A helical surface that mixes greasy side chains with carboxylates poses a double problem: a binder must cover the nonpolar patch while leaving the nearby acids with polar partners or water. Here that surface belongs to an Hpt domain-containing protein from Aliikangiella, and the binder is an antibody Fv. All structures and binding effects described, however plausible, are computed rather than measured.

Target sequence: MSELLDEQVVNELKDIMGDDLGVLMETFITDSHDKINELESIIYGADNDAIRRLAHSLKGSSKNIGANQLADKCERLEHDARNEKLGDRQAYFDAICESFDLTKTGIEGLLQS

Starting Fv: VH: QVQLVQSGAEVKKPGSSVKVSCKASGGTISSSGFSWVRQAPGQGLEWMGWILTKSGVTNYAQKFQGRVIITADESSNTAYMELNSLKSEDTAVYYCAKIYRNDDDDDDSSSKGALDIWGQGTMVTVSS VL: DIVLTQTPLSLPVSLGDQASISCRSSQSVVFSSGINALHWYLQKPGQSPKLLIYKVSNRFSGVPDRFSGSGSGTDFTLKISRVEAEDLGVYFCSQLDYTLTLTFGAGTKLELK

Predicted starting complex, target first:
């Protein structure tokens, strides 16, 4: 599904990485999993700037591999943390986790072809 | 053969911005990735970021996050690098460079980020 | 970020000498093909850099066979079998990592004694 991974981005990344696109994608999965674990530990805390920085980081890495839906979820969290208007914190976290799981599915499908 | 021609030298005041252009000729930028690399006087090469020209996806060196914007315009066959909030230490020659793809290798045309075609460089001087 | 350490920083030679330049990476970045994304450039005085060697040992088109690259893991070498006047200048190594971040070494100036 094009919503999981942007095909134009993936094709352009393949021009750079060739057969090693899988290494790039596995690195993304590992790093993102670590960032999501950190987000879980801070999402209910008072440090909105720490939340903002983490969301910004995950947004950037998601965009780099064409994971636009995940990037959009991170952007919303980043925006609301920056403006000190975080609402339902569990909802932000759940949306990011769901989108990350879908992104992993998209990566698995990409690497099987 | 692709050639990269950059915009001319600029003198800027601290706190201002500069936008350097890089026009491709003899080919199109639409199927290429481009890096921007700078070199302060008497110093080495410093990678700033790259762009994938069709999607517009960028990756910036951490040092330049928040200050650099790299874009590409397929209709004008031109890539751009904008650096904001200039400081005296931003005085450097700024290069655009094309990511090499070895089209003669059907099995692995990827160079893994090697830069084969470089523009002539644009001197940006930041002084009060 | 990866740090590339080049040695020596200055290499005085006579024409016809063999020259050897080292590049050491702070991290081993090996792609699934067994290849390091380690590249060499020459910058002659007043000129833009030019690609010499890509992916450790592949000579770029038009590069004379007196240039050779070797190495693996964290240790890489550029050799020039017989230095000619046109070879004088500054040599840079660079490496692409798994996050598509490009790093340059500080350079080695090849100059006449």
């Amino acid at each position: 599904m094009s919503e999981l991974l942007d095909e134009q981005v993936v094709n352009e990344l393949k021009d750079i990485m060739g057969d090693d696109l899988g290494v790039l994608m596995e690195t993304f999965i590992t790093d993102s999993h670590d960032k999501i674990n950190e987000l879980e530990s801070i999402i209910y805390g008072a440090d909105n700037d720490a939340i903002r920085r983490l969301a910004h980081s995950l947004k950037g890495s998601s965009k780099n591999i064409g994971a636009n839906q995940l990037a959009d979820k991170c952007e919303r969290l980043e925006h609301d943390a920056r403006n000190e208007k975080l609402g339902d914190r569990q909802a932000y976290f759940d949306a990011i986790c769901e989108s990350f799981d879908l992104t992993k599915t998209g990566i698995e499908g990409l690497l099987q072809s | 053969q692709v050639q990269l021609v950059q915009s001319g030298a600029e003198v800027k005041k601290p706190g201002s911005s500069v936008k350097v252009s890089c026009k491709a000729s003899g080919g199109t930028i639409s199927s290429s990735g481009f890096s921007w690399v700078r070199q302060a006087p008497g110093q080495g090469l410093e990678w700033m970021g790259w762009i994938l020209t069709k999607s517009g996806v960028t990756n910036y060196a951490q040092k330049f996050q928040g200050r650099v914007i790299i874009t590409a315009d397929e209709s004008s066959n031109t890539a751009y690098m904008e650096l904001n909030s200039l400081k005296s230490e931003d005085t450097a020659v700024y290069y655009c460079a094309k990511i090499y793809r070895n089209d003669d290798d059907d099995d692995d045309s990827s160079s893994k980020g090697a830069l084969d075609i470089w523009g002539q460089g644009t001197m940006v001087t930041v002084s009060s | 970020d990866i740090v590339l350490t080049q040695t020596p920083l200055s290499l005085p030679v006579s024409l016809g000498d063999q020259a050897s330049i080292s590049c050491r990476s702070s991290q081993s970045v090996v792609f699934s093909s067994g290849i390091n994304a380690l590249h060499w450039y020459l910058q002659k005085p007043g000129q833009s850099p030019k690609l010499l060697i890509y992916k450790v040992s592949n000579r770029f088109s038009g590069v004379p066979d007196r240039f050779s690259g070797s190495g693996s893991g964290t240790d890489f070498t550029l050799k020039i079998s017989r230095v000619e006047a046109e070879d004088l200048g500054v040599y840079f190594c660079s490496q692409l990592d798994y996050t598509l971040t490009l790093t340059f070494g500080a350079g080695t100036k090849l100059e006449l004694k």

Numbering is sequential along each chain. Binder residues are introduced as heavy-chain or light-chain, and the residues they contact are the target's. Initially, CDR-H2 lies against target E12, CDR-H3 covers D15, I16 and M17, and the light chain reaches D20 through T27.

Step 1 combines heavy-chain V57Q with light-chain S32T and L96N. In the parent sequence, V57 packs against V9 and N64, S32 hydrogen-bonds to D20, and L96 grazes I16 and M17. The predicted verdict is detrimental. No reliable pose emerges, so a cost from making nonpolar contacts polar is only conjecture.

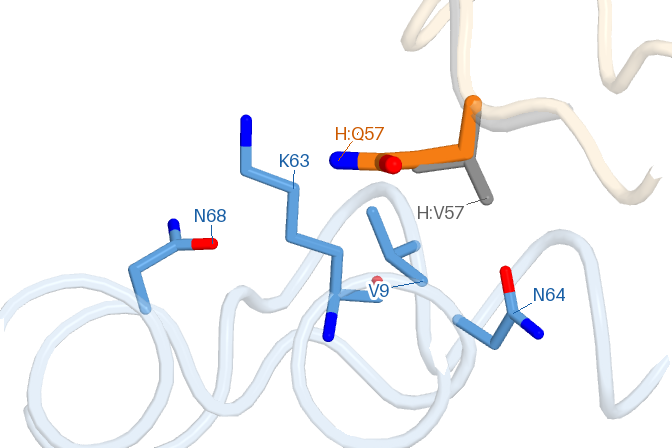
Heavy-chain V57Q near target V9, K63 and N64, with the old side chain gray, the new one orange and target residues blue. Throughout, dashed lines are the polar contacts of just the one model drawn; the discussion ignores those that don't recur across predictions.

Step 2 makes heavy-chain W50A and T58R and light-chain S33Y, at positions that brush L13, N64 and D20, respectively. Against the parent sequence, modelled binding is a tie. Y33 packs against and hydrogen-bonds to D19, but heavy-chain L52 leaves L13 and K54 leaves Q8, perhaps cancelling the gain. Nothing is kept.

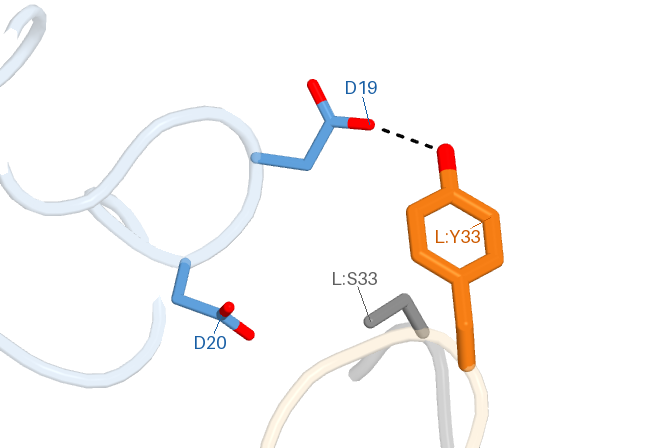
Light-chain S33Y beside target D19 and D20.

Step 3 changes heavy-chain N59, which skims N64, and S110, which bonds to the I16 backbone and packs on M17. N59Q and S110I have no net predicted effect. Q59 hydrogen-bonds to N64, while I110 trades its bond for packing on D15 and I16, apparently an even exchange overall. The parent sequence stands.

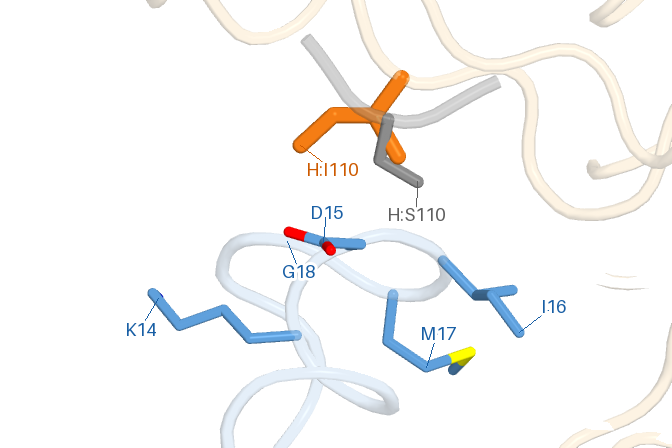
Heavy-chain S110I near target D15, I16 and M17.

Step 4 introduces heavy-chain K112N and G113L in CDR-H3. K112 salt-bridges D20 and both packs on and bonds to M17; G113 hardly reaches I16. Computed affinity is improved, and both substitutions carry forward. N112 hydrogen-bonds to D20, L113 lightly meets I16 and M17, and light-chain F31 gains V23. The salt bridge appears dispensable, and leucine may add nonpolar cover or restrain the loop.

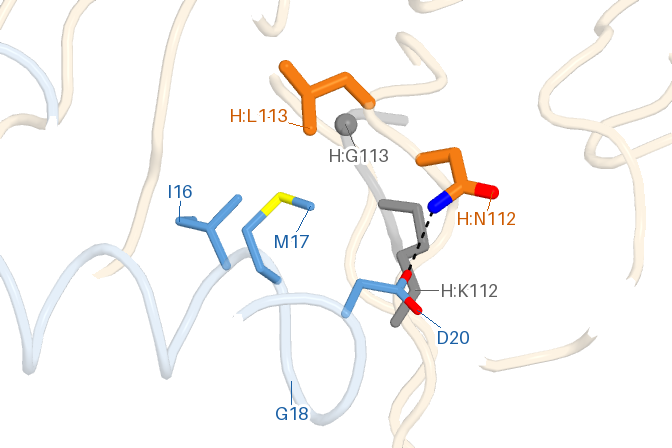
Heavy-chain K112N and G113L with target I16, M17 and D20.

Step 5 addresses heavy-chain L52, packed against E12 and L13, and I99, at the fringe of I16. Introducing L52N and I99L brings a steep decline in predicted binding. The complex cannot be placed with confidence; short, polar asparagine may cover the helix poorly, though neither substitution is isolated.

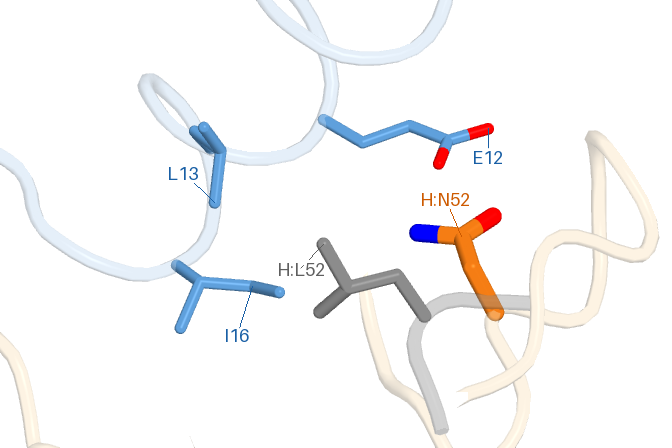
Heavy-chain L52N facing target E12, L13 and I16.

Step 6 joins heavy-chain K54H and S110M to light-chain F31R. K54 makes backbone hydrogen bonds with Q8 and E12, S110 rests on M17, and F31 covers M17, D20 and V23. The modelled verdict is detrimental. M110 spreads across D15 to G18 and R31 salt-bridges target D31, but the phenyl packing disappears, as do backbone bonds from heavy-chain T53 to E12 and light-chain S32 to D20. These losses probably outweigh the additions.

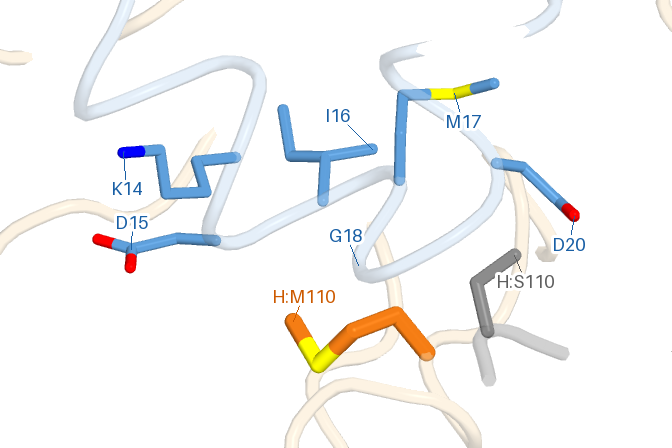
Heavy-chain S110M along target D15 to G18.

Step 7 makes heavy-chain N59D and L113S and light-chain L100R. N59 skims N64, L113 grazes I16 and M17, and L100 packs on M17 and L24. In predicted binding, the parent sequence holds a large advantage. No dependable pose results, but replacing leucines with polar groups plausibly strips cover from the greasy patch.

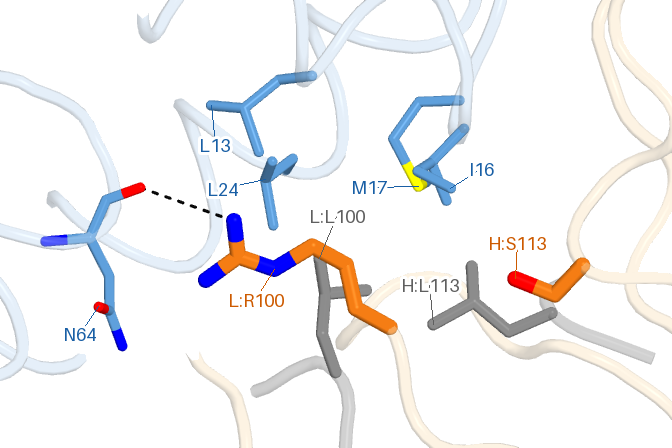
Light-chain L100R and heavy-chain L113S around target I16, M17 and L24.

Step 8 again makes heavy-chain N59D beside N64, now with heavy-chain L52W and light-chain L100Y, replacing the leucines on E12 and L13 and on M17 and L24. Severe impairment follows in the prediction, and the pose is uncertain. The rings may be too bulky, although the aspartate shared with step 7 could also be responsible.

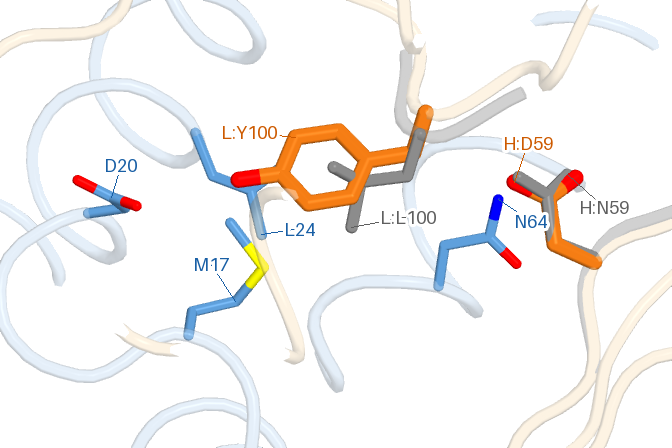
Light-chain L100Y and heavy-chain N59D, laid onto the earlier design's pose, near target M17, L24 and N64.

Step 9 introduces heavy-chain L52Y and R101K, where leucine contacts E12 and L13 and arginine packs on D15 and bonds to its backbone. Expected affinity is badly compromised. Y52 adds I16 and K101 salt-bridges D15, yet heavy-chain T53 loses its backbone bond to E12. A rigid ring may displace CDR-H2, but the contacts do not explain so large a drop.

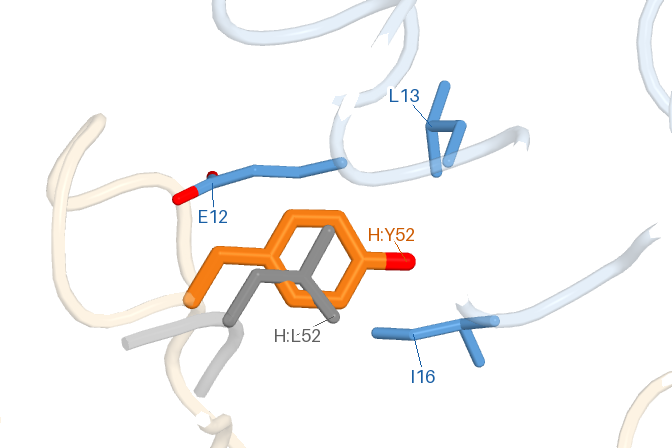
Heavy-chain L52Y against target E12, L13 and I16.

Step 10 concerns heavy-chain I99, just reaching I16, and light-chain F31, on M17, D20 and V23. Introducing I99F and F31Y yields an improvement in predicted binding, and both are retained. F99 packs on I16 while Y31 only brushes L24. Light-chain Y98 gains target D31 and light-chain T99 forms a backbone bond with N64, as some contacts to Q8, V9 and D20 lapse. The Fv seems to settle differently, so the benefit may extend beyond either ring.

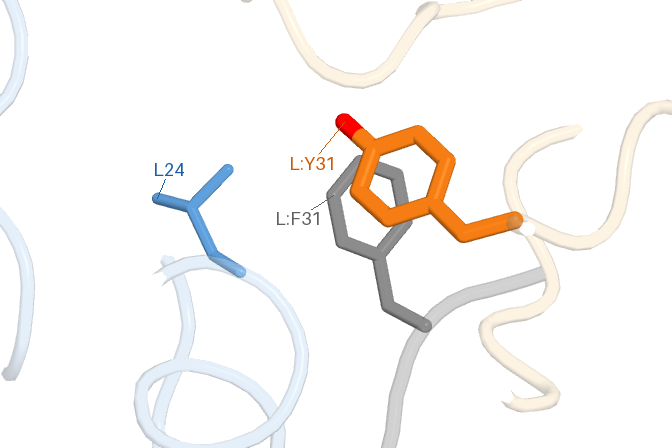
Light-chain F31Y near target L24, with the old binder laid onto the new pose.

Step 11 makes heavy-chain S30D, D108S and L113F. S30 has no stable partner, D108 lies marginally against D20, and L113 packs on I16. The computed verdict is beneficial, and all three enter the parent sequence. F113 packs on both I16 and M17, while D30 and S108 make no lasting contact. Broader nonpolar cover is the likeliest explanation, although removing an acid near D20 could contribute.

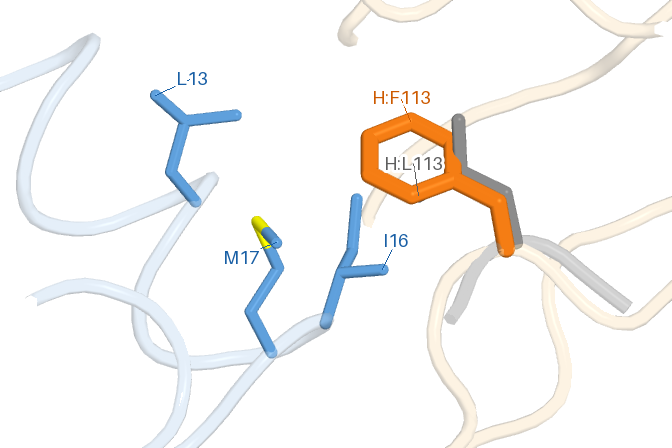
Heavy-chain L113F by target L13, I16 and M17.

Step 12 pairs heavy-chain K54H and S111W. K54 packs on Q8 and E12, and S111 shares a backbone-to-backbone hydrogen bond with I16. Modelled binding heavily favors the parent sequence. H54 adds a bond to Q8, but both W111 and heavy-chain N112 lose backbone pairing with I16, and light-chain Y98 releases D31. Tryptophan may pry CDR-H3 away, though K54H also features in the decline at step 6.

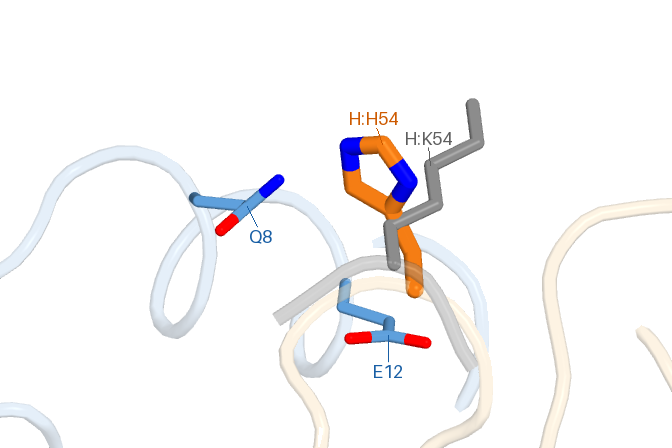
Heavy-chain K54H beside target Q8 and E12.

Step 13 changes the binder by heavy-chain K54N, at the lysine on Q8 and E12, and N112S, at the asparagine bonded to D20 and the I16 backbone. No net effect is predicted. N54 still holds E12 and S112 reproduces the asparagine's bonds, suggesting that small polar residues suffice. Neither is adopted.

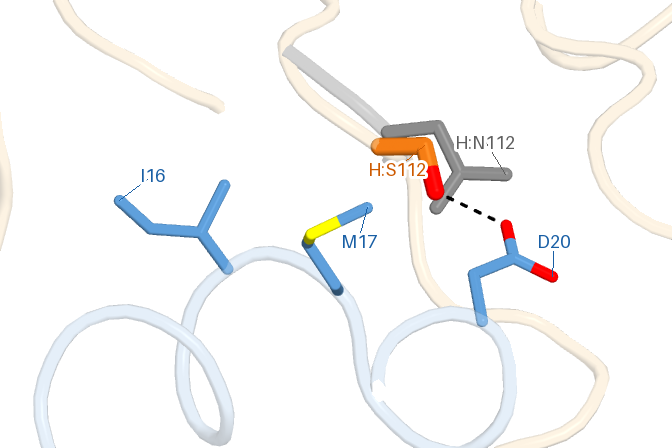
Heavy-chain N112S with target I16, M17 and D20.

Step 14 introduces heavy-chain W50Q and L52R and light-chain S33H. W50 packs on N64, L52 packs on E12, and S33 skirts V23 and L24. Predicted affinity is conserved, and the parent sequence stays. Q50 loses contact and H33 remains peripheral, but R52 lies along E12, L13 and I16 and hydrogen-bonds to N64. Its flexible stem may mimic leucine as asparagine and aromatic rings cannot, perhaps using room vacated by W50.

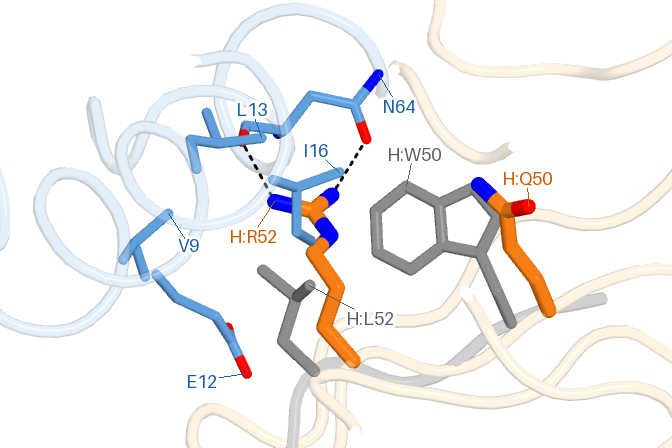
Heavy-chain L52R and W50Q near target E12, L13, I16 and N64.

Step 15 replaces heavy-chain S108 and light-chain S32, neither in steady contact. Introducing S108D and S32T produces no shift in modelled binding, and they are dropped. T32 stays free, and D108 approaches the like-charged D19 without evident cost, which argues against acid removal as the source of the gain in step 11.

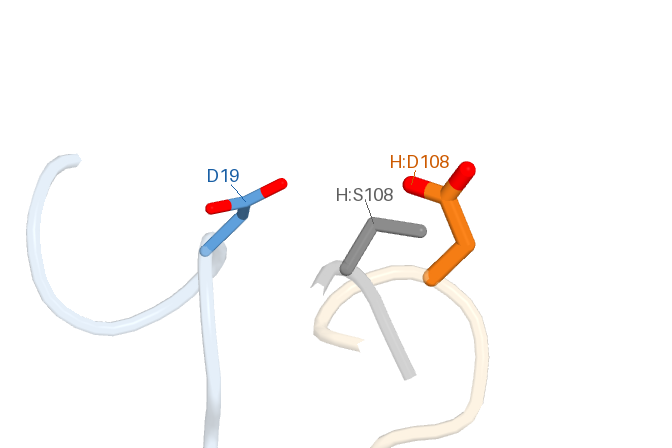
Heavy-chain S108D near target D19.

Step 16 combines heavy-chain N112Q, at the residue bonded to I16 and D20, with light-chain G34Y, at a glycine grazing V23. The predicted verdict is detrimental. Q112 keeps those bonds and packs on M17 and D20, while Y34 packs on V23. Heavy-chain D107 now nears D19, so repulsion or loop strain may contribute, but the contacts offer no clear cause.

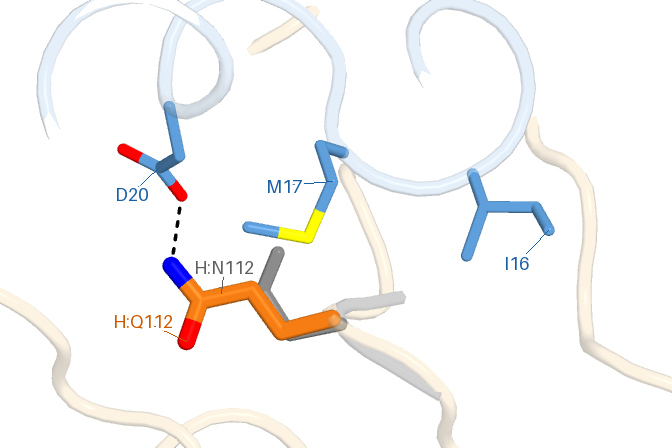
Heavy-chain N112Q with target I16, M17 and D20.

The best design is therefore that of step 11, carrying heavy-chain S30D, I99F, D108S, K112N and G113F and light-chain F31Y. It is predicted to bind far better than the starting Fv, with a confidently modelled interface.

Final Fv: VH: QVQLVQSGAEVKKPGSSVKVSCKASGGTIDSSGFSWVRQAPGQGLEWMGWILTKSGVTNYAQKFQGRVIITADESSNTAYMELNSLKSEDTAVYYCAKFYRNDDDDDSSSSNFALDIWGQGTMVTVSS VL: DIVLTQTPLSLPVSLGDQASISCRSSQSVVYSSGINALHWYLQKPGQSPKLLIYKVSNRFSGVPDRFSGSGSGTDFTLKISRVEAEDLGVYFCSQLDYTLTLTFGAGTKLELK

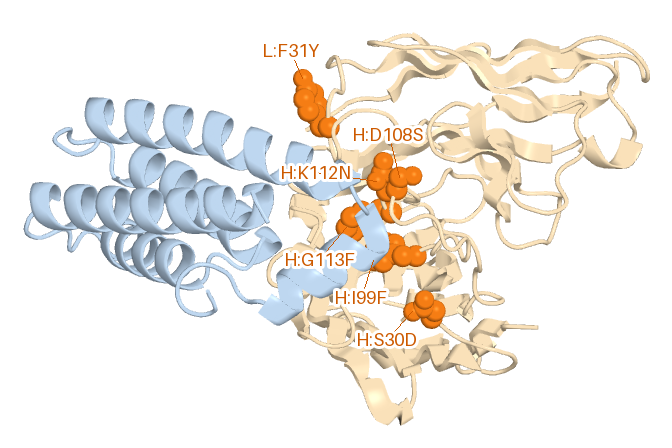
The final complex, with the target pale blue, the binder pale orange and side chains that differ from the start as orange spheres.

The predictions favor nonpolar cover over target I16 and M17, supplied by phenylalanines at heavy-chain 99 and 113, with light-chain L100 against L24. Between the rings, they favor small polar residues at heavy-chain 111 and 112, whose backbones pair with I16, and a neutral hydrogen bond from 112 to D20. Target E12 is best held by the backbone of heavy-chain 53 to 55 and the S55 hydroxyl, beside leucine at 52 or, in one combination, arginine. Heavy-chain R101 answers D15, and light-chain Y98 covers T27 and bonds to D31.

Although no substitution is tested alone, the predictions disfavor combinations containing aromatics or asparagine at heavy-chain 52, histidine at 54, aspartate at 59 or tryptophan at 111, or arginine or tyrosine at light-chain 100. Added contacts at the rim bring little predicted benefit, especially when backbone hydrogen bonds are lost in exchange.